Recognition of a thioredoxin domain by an antibody Fv

The target is a thioredoxin domain-containing protein from the bacterial candidate phyla. The site lies around its Cys-Pro-His-Cys motif and is built mostly from loops.

Target sequence: MLLFFYGEECPHCHRMMPLLDRLEAEHSVKFQRLETWHNAENARKLKEYDPGGEKCGGVPFFFNINTQAFVCGEVAYEDLLPLIGDAEEADA

Starting antibody Fv: VH: QVQLQQSDAELVKPGASVKISCKASGYTFKMNYMHWVKQKPEQGLEWIGYIYTADGETKYNEKFKGKATLTADKSSSTAYMQLNSLTSEDSAVYFCKMPSSTYWGQGTTLTVSS VL: DIVMTQSQKFMSTSLGNRVSVTCKASQNIGSYLAWFQQKPGQSPKTLIYSASSRASGVPDRFTGSGSGTDFTLTINNVQSEDLAEYFCQQYYTDSYTFGGGTKLEIK

Predicted starting complex, target first:
């Protein structure tokens, strides 16, 4: 299960969305995209997977539930690749 | 819930500089935006700019370039706005706001008087 | 910059009534619009984001509608605590702008 936590008003998050679209297409994977700045349920999930903000402490935040791999902030396309290791076999 | 606590009101002379602080508590400050907004009673709200705390990226309203400088200290969860070359036109209430927070900071009243 | 226009600077109503505050964008901003409430002597707080989504803890008598260029904040069953100024804001661009505000008086 692959998660992307973002904010509606987050410029860094929106700049990552084209890269995420490309990753999904090229590697046949799917991210759940969870808006956290105005959605209380998704904000609770963010705190569950990043308790105390010890991983990223904000958005954009990319997370693989199965492997616990994560990526923080705006990064290059290649830096997203470690996220999709075991996940590409799970449900792509 | 994130709470934003701003520094106390300032009374300063024209030509001076001031540094207003905004401390965030609750969710971590490592990778978030802090926005600053100016309010004068008859002029409404003006967006000054933001700082993104992860990389220090700033974006300014063109009207405030050269007037405002935004910084942040992640270790203390505090954002700062320095206002330079103060004039009476800078007298206002200044708010900080994180987009993820329903509530803004309480506001800092700046009075520029000779 | 995207200009946000609130043509109604002042509005007056009675308890229990329904009021609508309008906001117009100078260009299509999709649904990237927020509404804020500022009660007298207080800091603003977020009421609505994404044009129509209520922020946490906001009563359901507040509703947002519209997309593109024309937006409306509707307050049903107006209460005495709704005495405030209401602002729209676009966040379609990184150079955010606010509407001029609408002050609501309750008689």
């Amino acid at each position: 299960m692959l998660l992307f936590f973002y904010g509606e008003e987050c410029p860094h998050c929106h700049r990552m969305m084209p890269l995420l679209d490309r990753l999904e297409a090229e590697h046949s994977v799917k991210f759940q995209r969870l808006e956290t700045w105005h959605n209380a349920e998704n904000a609770r999930k963010l705190k569950e997977y990043d308790p105390g903000g010890e991983k990223c402490g904000g958005v954009p935040f990319f997370f693989n539930i199965n492997t616990q791999a994560f990526v923080c902030g705006e990064v290059a396309y290649e830096d997203l690749l470690p996220l999709i290791g075991d996940a590409e076999e799970a449900d792509a | 819930q994130v709470q934003l606590q701003q520094s106390d009101a300032e009374l300063v002379k024209p030509g001076a500089s001031v540094k207003i602080s905004c401390k965030a508590s609750g969710y971590t400050f490592k990778m978030n935006y802090m926005h600053w907004v100016k309010q004068k009673p008859e002029q409404g709200l003006e967006w000054i700019g933001y700082i993104y705390t992860a990389d220090g990226e700033t974006k300014y309203n063109e009207k405030f370039k050269g007037k405002a400088t935004l910084t942040a200290d992640k270790s203390s969860s505090t954002a700062y706005m320095q206002l330079n070359s103060l004039t009476s036109e800078d007298s206002a209430v200044y708010f900080c706001k994180m987009p993820s927070s329903t509530y803004w900071g309480q506001g800092t009243t700046l009075t520029v008087s000779s | 910059d995207i200009v946000m226009t609130q043509s109604q600077k002042f509005m007056s109503t009675s308890l229990g009534n329904r009021v609508s505050v309008t906001c117009k964008a100078s260009q299509n901003i999709g649904s990237y619009l927020a509404w804020f409430q500022q009660k007298p002597g207080q800091s603003p707080k977020t009421l609505i984001y994404s044009a129509s989504s209520r922020a946490s803890g906001v009563p359901d008598r507040f509703t947002g509608s519209g997309s593109g260029t024309d937006f409306t904040l509707t307050i049903n069953n107006v209460q005495s605590e709704d005495l405030a100024e209401y602002f729209c804001q676009q966040y379609y661009t990184d150079s955010y702008t606010f509407g001029g505000g609408t002050k609501l008086e309750i008689k």

Numbering is sequential along each chain. Binder residues carry the prefix VH or VL, and residues without one belong to the target. All structures and binding effects here are computed estimates that would need confirming by experiment.

At the start, VH Tyr33 lies against Cys10, Pro11, His12 and Trp37, while VH Met31 rests on the loop running from Cys56 to Pro60. The light chain meets His38 and the acidic pair Glu8 and Glu9. Each variant is made from the best design so far and compared with it.

The binder is changed by VH M31L, in CDR-H1, and the predicted result is weaker binding. Leucine keeps methionine's contacts with Cys56, Gly58, Val59 and Cys72 and adds a backbone hydrogen bond to Val59, but no longer reaches Pro60 or Gly73. A shorter, branched side chain may follow this surface less easily than a long, flexible one. Methionine stays.

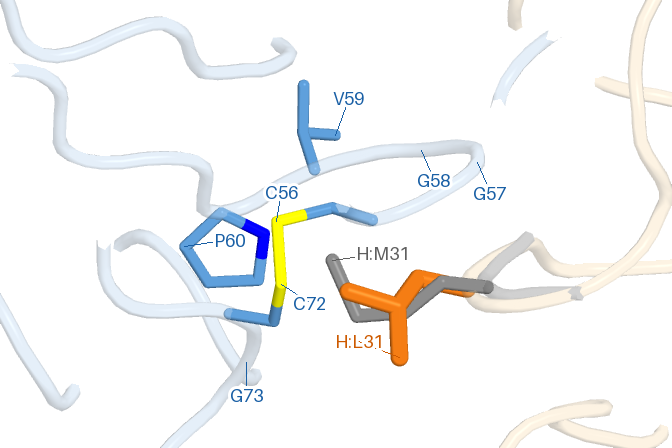
VH M31L, with the old side chain gray, the new one orange, and target residues including Cys56, Val59, Pro60 and Cys72 blue. In every panel, a dashed line is a polar contact in that particular model; the discussion ignores those that don't recur across predictions.

The interaction made by the VL Y49R variant is predicted to lose much of its strength. The framework tyrosine lies against His38 and hydrogen-bonds to its backbone, whereas the arginine variant cannot be placed reliably on the target. A long, charged side chain may be hard to accommodate here, though there are no new contacts to show why. The edit is dropped.

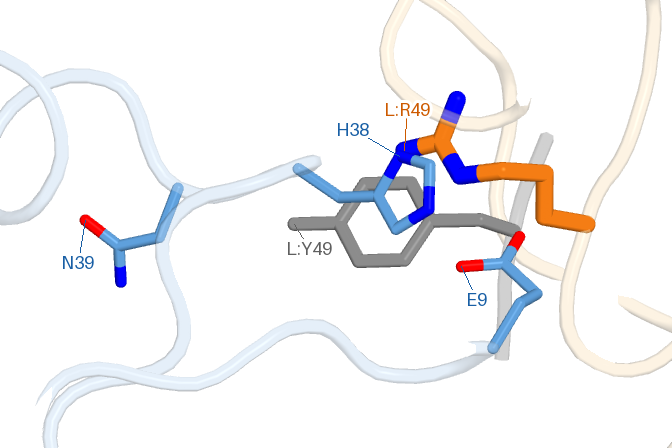
VL Y49R beside Glu9, His38 and Asn39.

For the VL S53K variant, computed binding is stronger than that of the best design so far. Neither serine nor lysine at this CDR-L2 position touches the target consistently, so contacts do not explain the gain. Longer-range attraction to the acidic target is one possibility. The edit is carried forward.

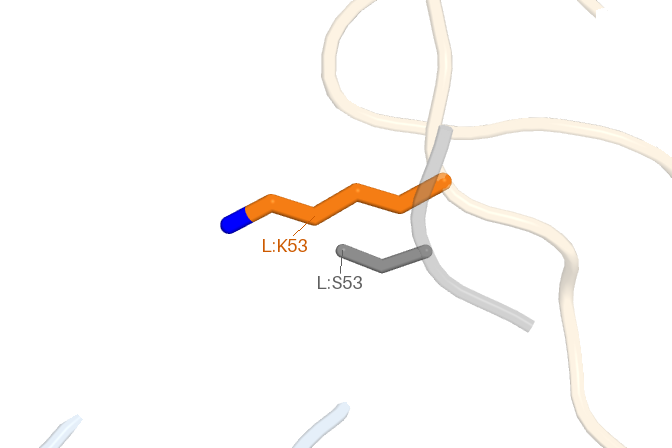
VL S53K, with no target residue near enough to be drawn.

With VH Y33R and VL S50P together, the modelled grip on the target is far looser than before. VH Tyr33 had covered Cys10, Pro11 and Trp37 and hydrogen-bonded to His12, while VL Ser50 had only grazed Glu8. The variant has no dependable bound structure. Losing the tyrosine seems the likelier cause, but proline could also distort CDR-L2, and this variant cannot separate the two. Neither edit is kept.

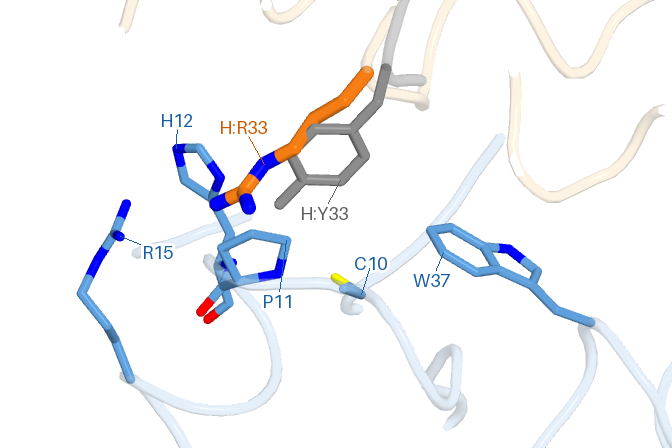
VH Y33R laid onto the earlier design's pose, with Cys10, Pro11, His12, Arg15 and Trp37.

VH Y52N, in CDR-H2, is expected to weaken the complex. Tyrosine leans on His12 and hydrogen-bonds to the backbone of Val59, linking two parts of the site. Asparagine makes no lasting contact, probably because it is too short to span that distance, and VH Met31 also loses touch with Cys56 and Pro60. Tyrosine is retained.

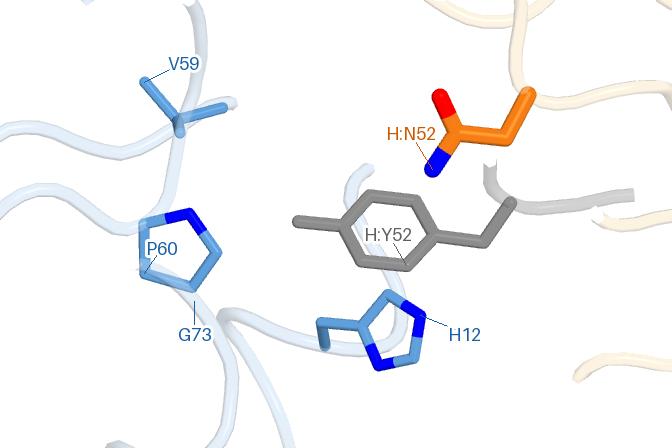
VH Y52N with His12, Val59, Pro60 and Gly73.

The variant combining VH M31R and VL Y49A shows a gain in predicted affinity. Arginine gives up Pro60 and Gly73 but still lies along Cys56, Gly58, Val59 and Cys72, and it forms hydrogen bonds with the backbone of Cys56 and Gly57. A long chain with a polar tip plausibly suits a loop rich in exposed backbone. Alanine, like the tyrosine before it, contacts His38. Neither edit can be credited alone, and both are carried forward.

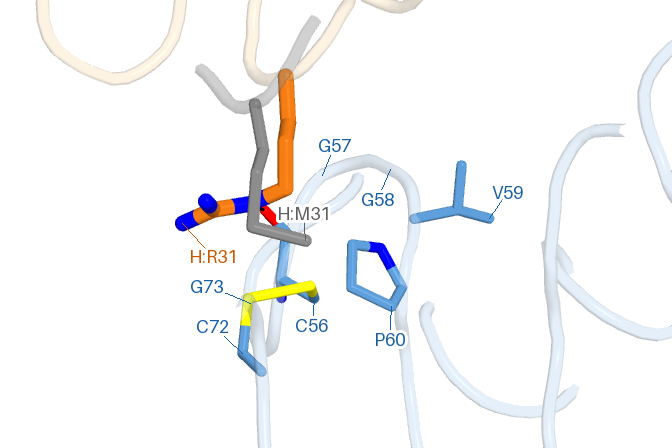
VH M31R against Cys56 through Pro60, Cys72 and Gly73.

The binder is next changed by VL S50N and VL R54M, with no net effect on computed binding. Asparagine stays against Glu8 but lacks serine's hydrogen bond to it, and methionine only brushes His38, as arginine did. The hydrogen bond may be worth little, unless the edits offset each other. Neither is adopted.

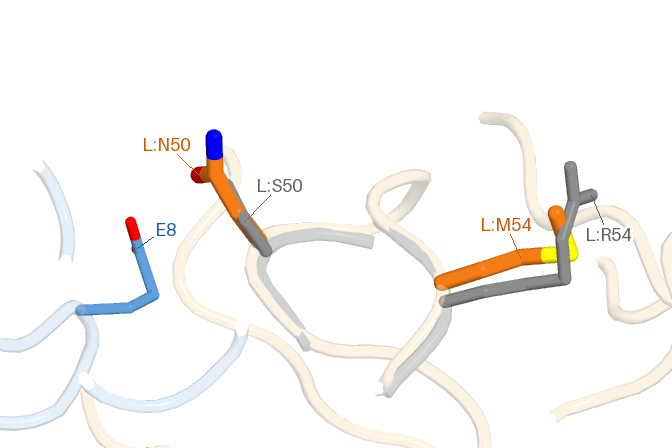
VL S50N and VL R54M, shown with Glu8.

The interaction made by the variant with VH Y52D and VL Y91N is predicted to be far weaker. Aspartate hydrogen-bonds to His12 but loses tyrosine's packing there and its link to Val59. In CDR-L3, asparagine preserves the hydrogen bond to Glu8 and the contact with Glu9, but not the packing against Glu8. Small polar groups seem poor substitutes for these rings, although each edit's share is unknown. Both tyrosines stay.

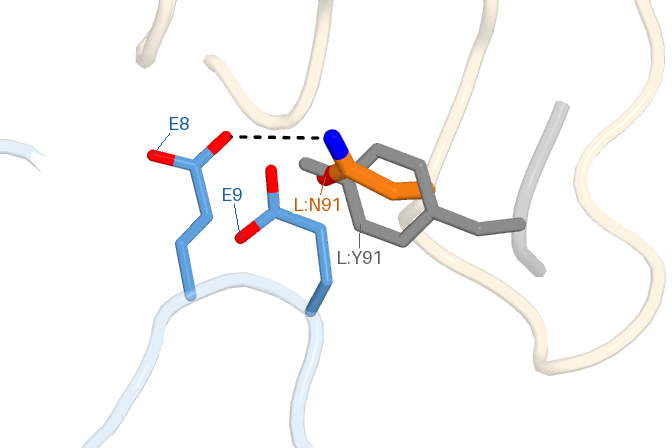
VL Y91N beside Glu8 and Glu9.

When VH Y33R is assessed alone, modelled binding is far weaker than that of the best design so far. Arginine touches only Pro11, giving up the packing against Cys10, His12 and Trp37 and the hydrogen bonds to the side chain and backbone of His12. This patch appears to need tyrosine's flat ring and hydroxyl. The edit could by itself account for the earlier loss alongside VL S50P, and it is discarded.

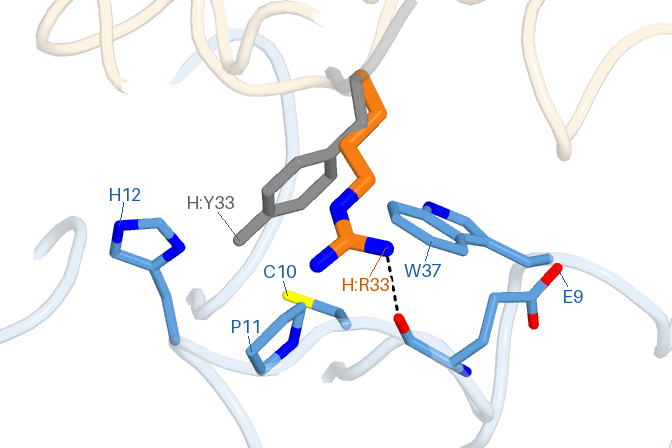
VH Y33R among Glu9, Cys10, Pro11, His12 and Trp37.

With VH N32S and VH P99G, the predicted grip is much looser than before. Serine loses asparagine's marginal contact with Trp37. In CDR-H3, proline had fitted against Glu9 and Trp37, whereas glycine scarcely reaches the tryptophan. Glycine removes nonpolar surface and frees the backbone, which may explain the loss, though the serine could contribute. Both edits are set aside.

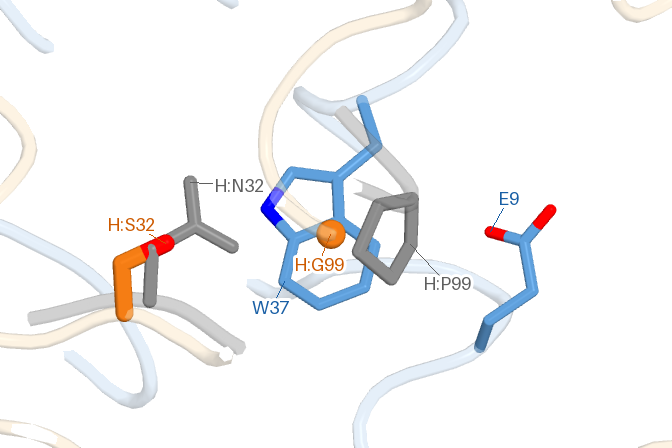
VH P99G and VH N32S with Glu9 and Trp37.

VH Y27L is expected to leave the strength of the complex about unchanged. Tyrosine rests on Lys47 and Gly52, while leucine finds no regular partner. These contacts at the rim of the site therefore seem to contribute little. The design keeps its tyrosine.

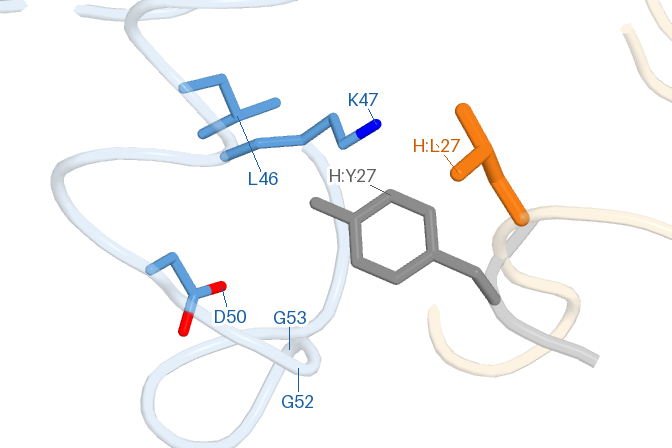
VH Y27L near Leu46, Lys47, Asp50, Gly52 and Gly53.

Variant VH P99N shows a large loss in computed affinity. Asparagine still meets Trp37 and trades proline's packing against Glu9 for a hydrogen bond to that residue's backbone, while VH Tyr50 loses contact with Pro11. Taken with the glycine variant, this suggests that proline's compact ring and its restraint on the loop matter more than an added polar bond. Proline stays.

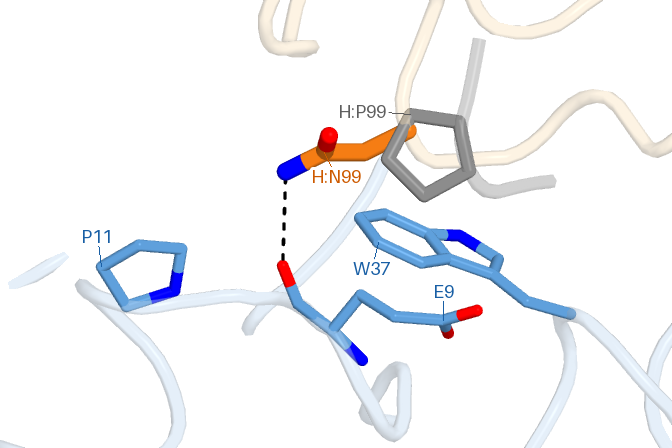
VH P99N with Glu9, Pro11 and Trp37.

The binder is changed by VL R54K, and no net effect on binding is predicted. Lysine keeps arginine's positive charge and likewise only skims His38, so the target meets nearly the same surface. The edit is not taken up.

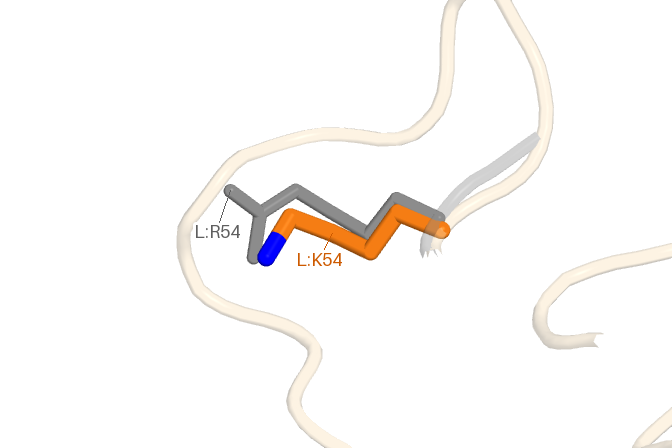
VL R54K, with no target residue close enough to appear.

The interaction made by the VL Y32K variant gains predicted strength over the best design so far. Tyrosine at this CDR-L1 position had lain against His14, whereas lysine forms a salt bridge with Glu8. Pairing a positive charge with the site's acidic edge is the likely benefit. Contacts also shift elsewhere, with VH Asp55 replacing VH Glu57 as a hydrogen-bond partner of His12. The edit is carried forward.

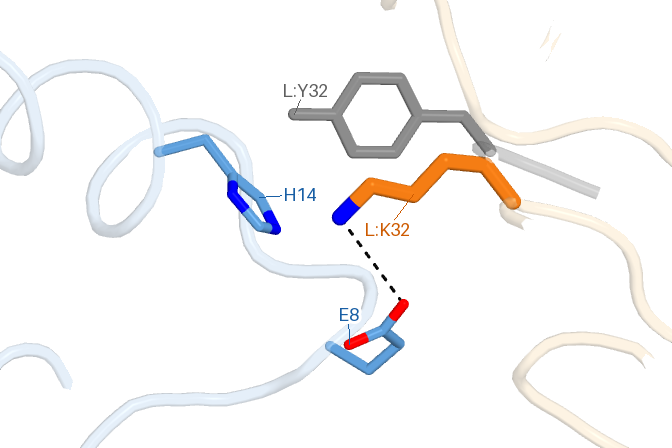
VL Y32K with Glu8 and His14.

The VH Y27W variant's modelled grip is no tighter or looser than before. Tyrosine has no persistent contact in the current design, while tryptophan spreads over Leu46, Lys47, Gly52, Gly53 and Gly57. As with leucine, changing the amount of contact at this rim seems to matter little. Tyrosine remains.

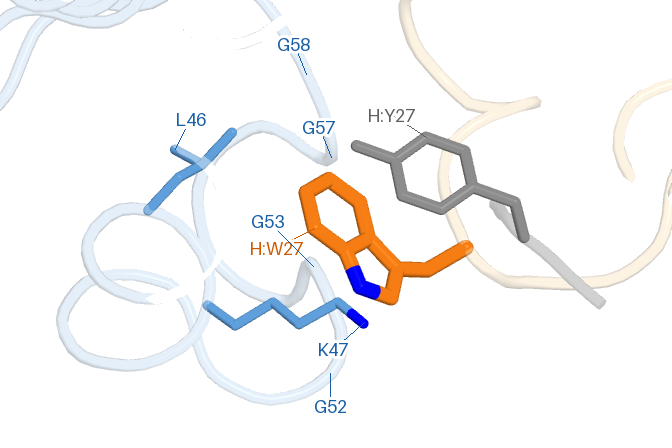
VH Y27W with Leu46, Lys47, Gly52, Gly53, Gly57 and Gly58.

Together, VH R31E and VH Y33A are expected to weaken the complex greatly. Glutamate stays on the surface that arginine occupied, with backbone hydrogen bonds to Cys56, Gly57 and Val59. Alanine retains only a faint touch on Trp37 from all of tyrosine's contacts, and the binder shifts on the target. The result agrees with the apparent need for VH Tyr33, though the charge reversal may add to the cost. Neither edit is kept.

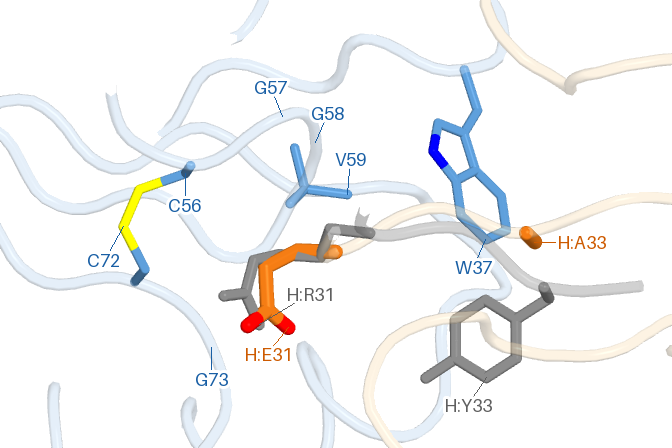
VH R31E and VH Y33A with Trp37, Cys56 through Val59, Cys72 and Gly73.

Variant VH D55N shows a loss in predicted affinity. Aspartate in CDR-H2 hydrogen-bonds to His12, whereas asparagine holds no stable contact. Since the two are nearly the same size, the charged carboxylate is probably the better partner for the histidine. Aspartate is retained.

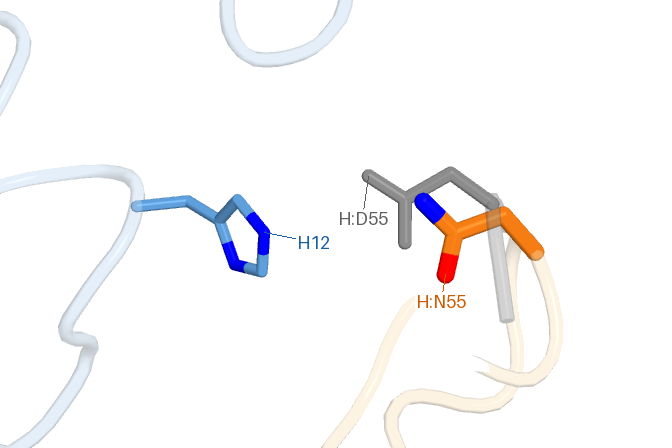
VH D55N beside His12.

The binder is changed by VH R31T and VL S50R, and computed binding is greatly impaired. Threonine hydrogen-bonds along the backbone from Cys56 to Val59, but of arginine's packing it keeps only Gly58. The new VL arginine replaces serine's hydrogen bond to Glu8 with salt bridges to Glu8 and Glu35. Lost packing may outweigh these polar gains, or the bulky VL arginine may carry its own cost. Both edits are dropped.

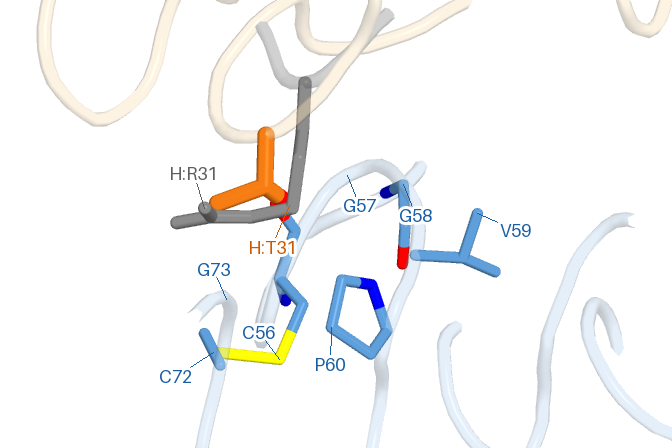
VH R31T against Cys56 through Pro60, Cys72 and Gly73.

The best design overall carries VH M31R with VL Y32K, VL Y49A and VL S53K. It is predicted to bind far better than the starting Fv, and its interface is modelled with confidence.

Final design: VH: QVQLQQSDAELVKPGASVKISCKASGYTFKRNYMHWVKQKPEQGLEWIGYIYTADGETKYNEKFKGKATLTADKSSSTAYMQLNSLTSEDSAVYFCKMPSSTYWGQGTTLTVSS VL: DIVMTQSQKFMSTSLGNRVSVTCKASQNIGSKLAWFQQKPGQSPKTLIASASKRASGVPDRFTGSGSGTDFTLTINNVQSEDLAEYFCQQYYTDSYTFGGGTKLEIK

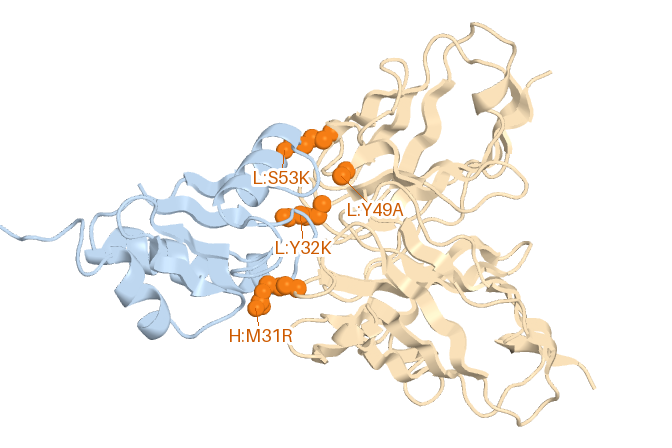
The whole final complex, with the target pale blue, the binder pale orange and the side chains that differ from the start as orange spheres.

The predictions favor a core of rings around the target's Cys-Pro-His-Cys motif and Trp37. VH Tyr33 covers that patch, VH Tyr52 links His12 to Val59, and VH Pro99 fits against Glu9 and Trp37. A long, flexible side chain is preferred at VH position 31, along the Cys56 loop. Arginine serves there in the best design, although its gain is seen only together with VL Ala49. The case for VL Tyr91 against Glu8 and Glu9 likewise rests on a paired edit.

Around this core, the predictions favor well-placed charges: VL Lys32 facing Glu8, VH Asp55 beside His12 and, without direct contact, VL Lys53. VH position 27 and VL position 54 tolerate the substitutions tried but gain nothing from them. The predictions argue against arginine at VH position 33 or VL position 49, against shorter, branched residues at VH position 31, and against trading the core rings for small or polar side chains, even when these bring new hydrogen bonds.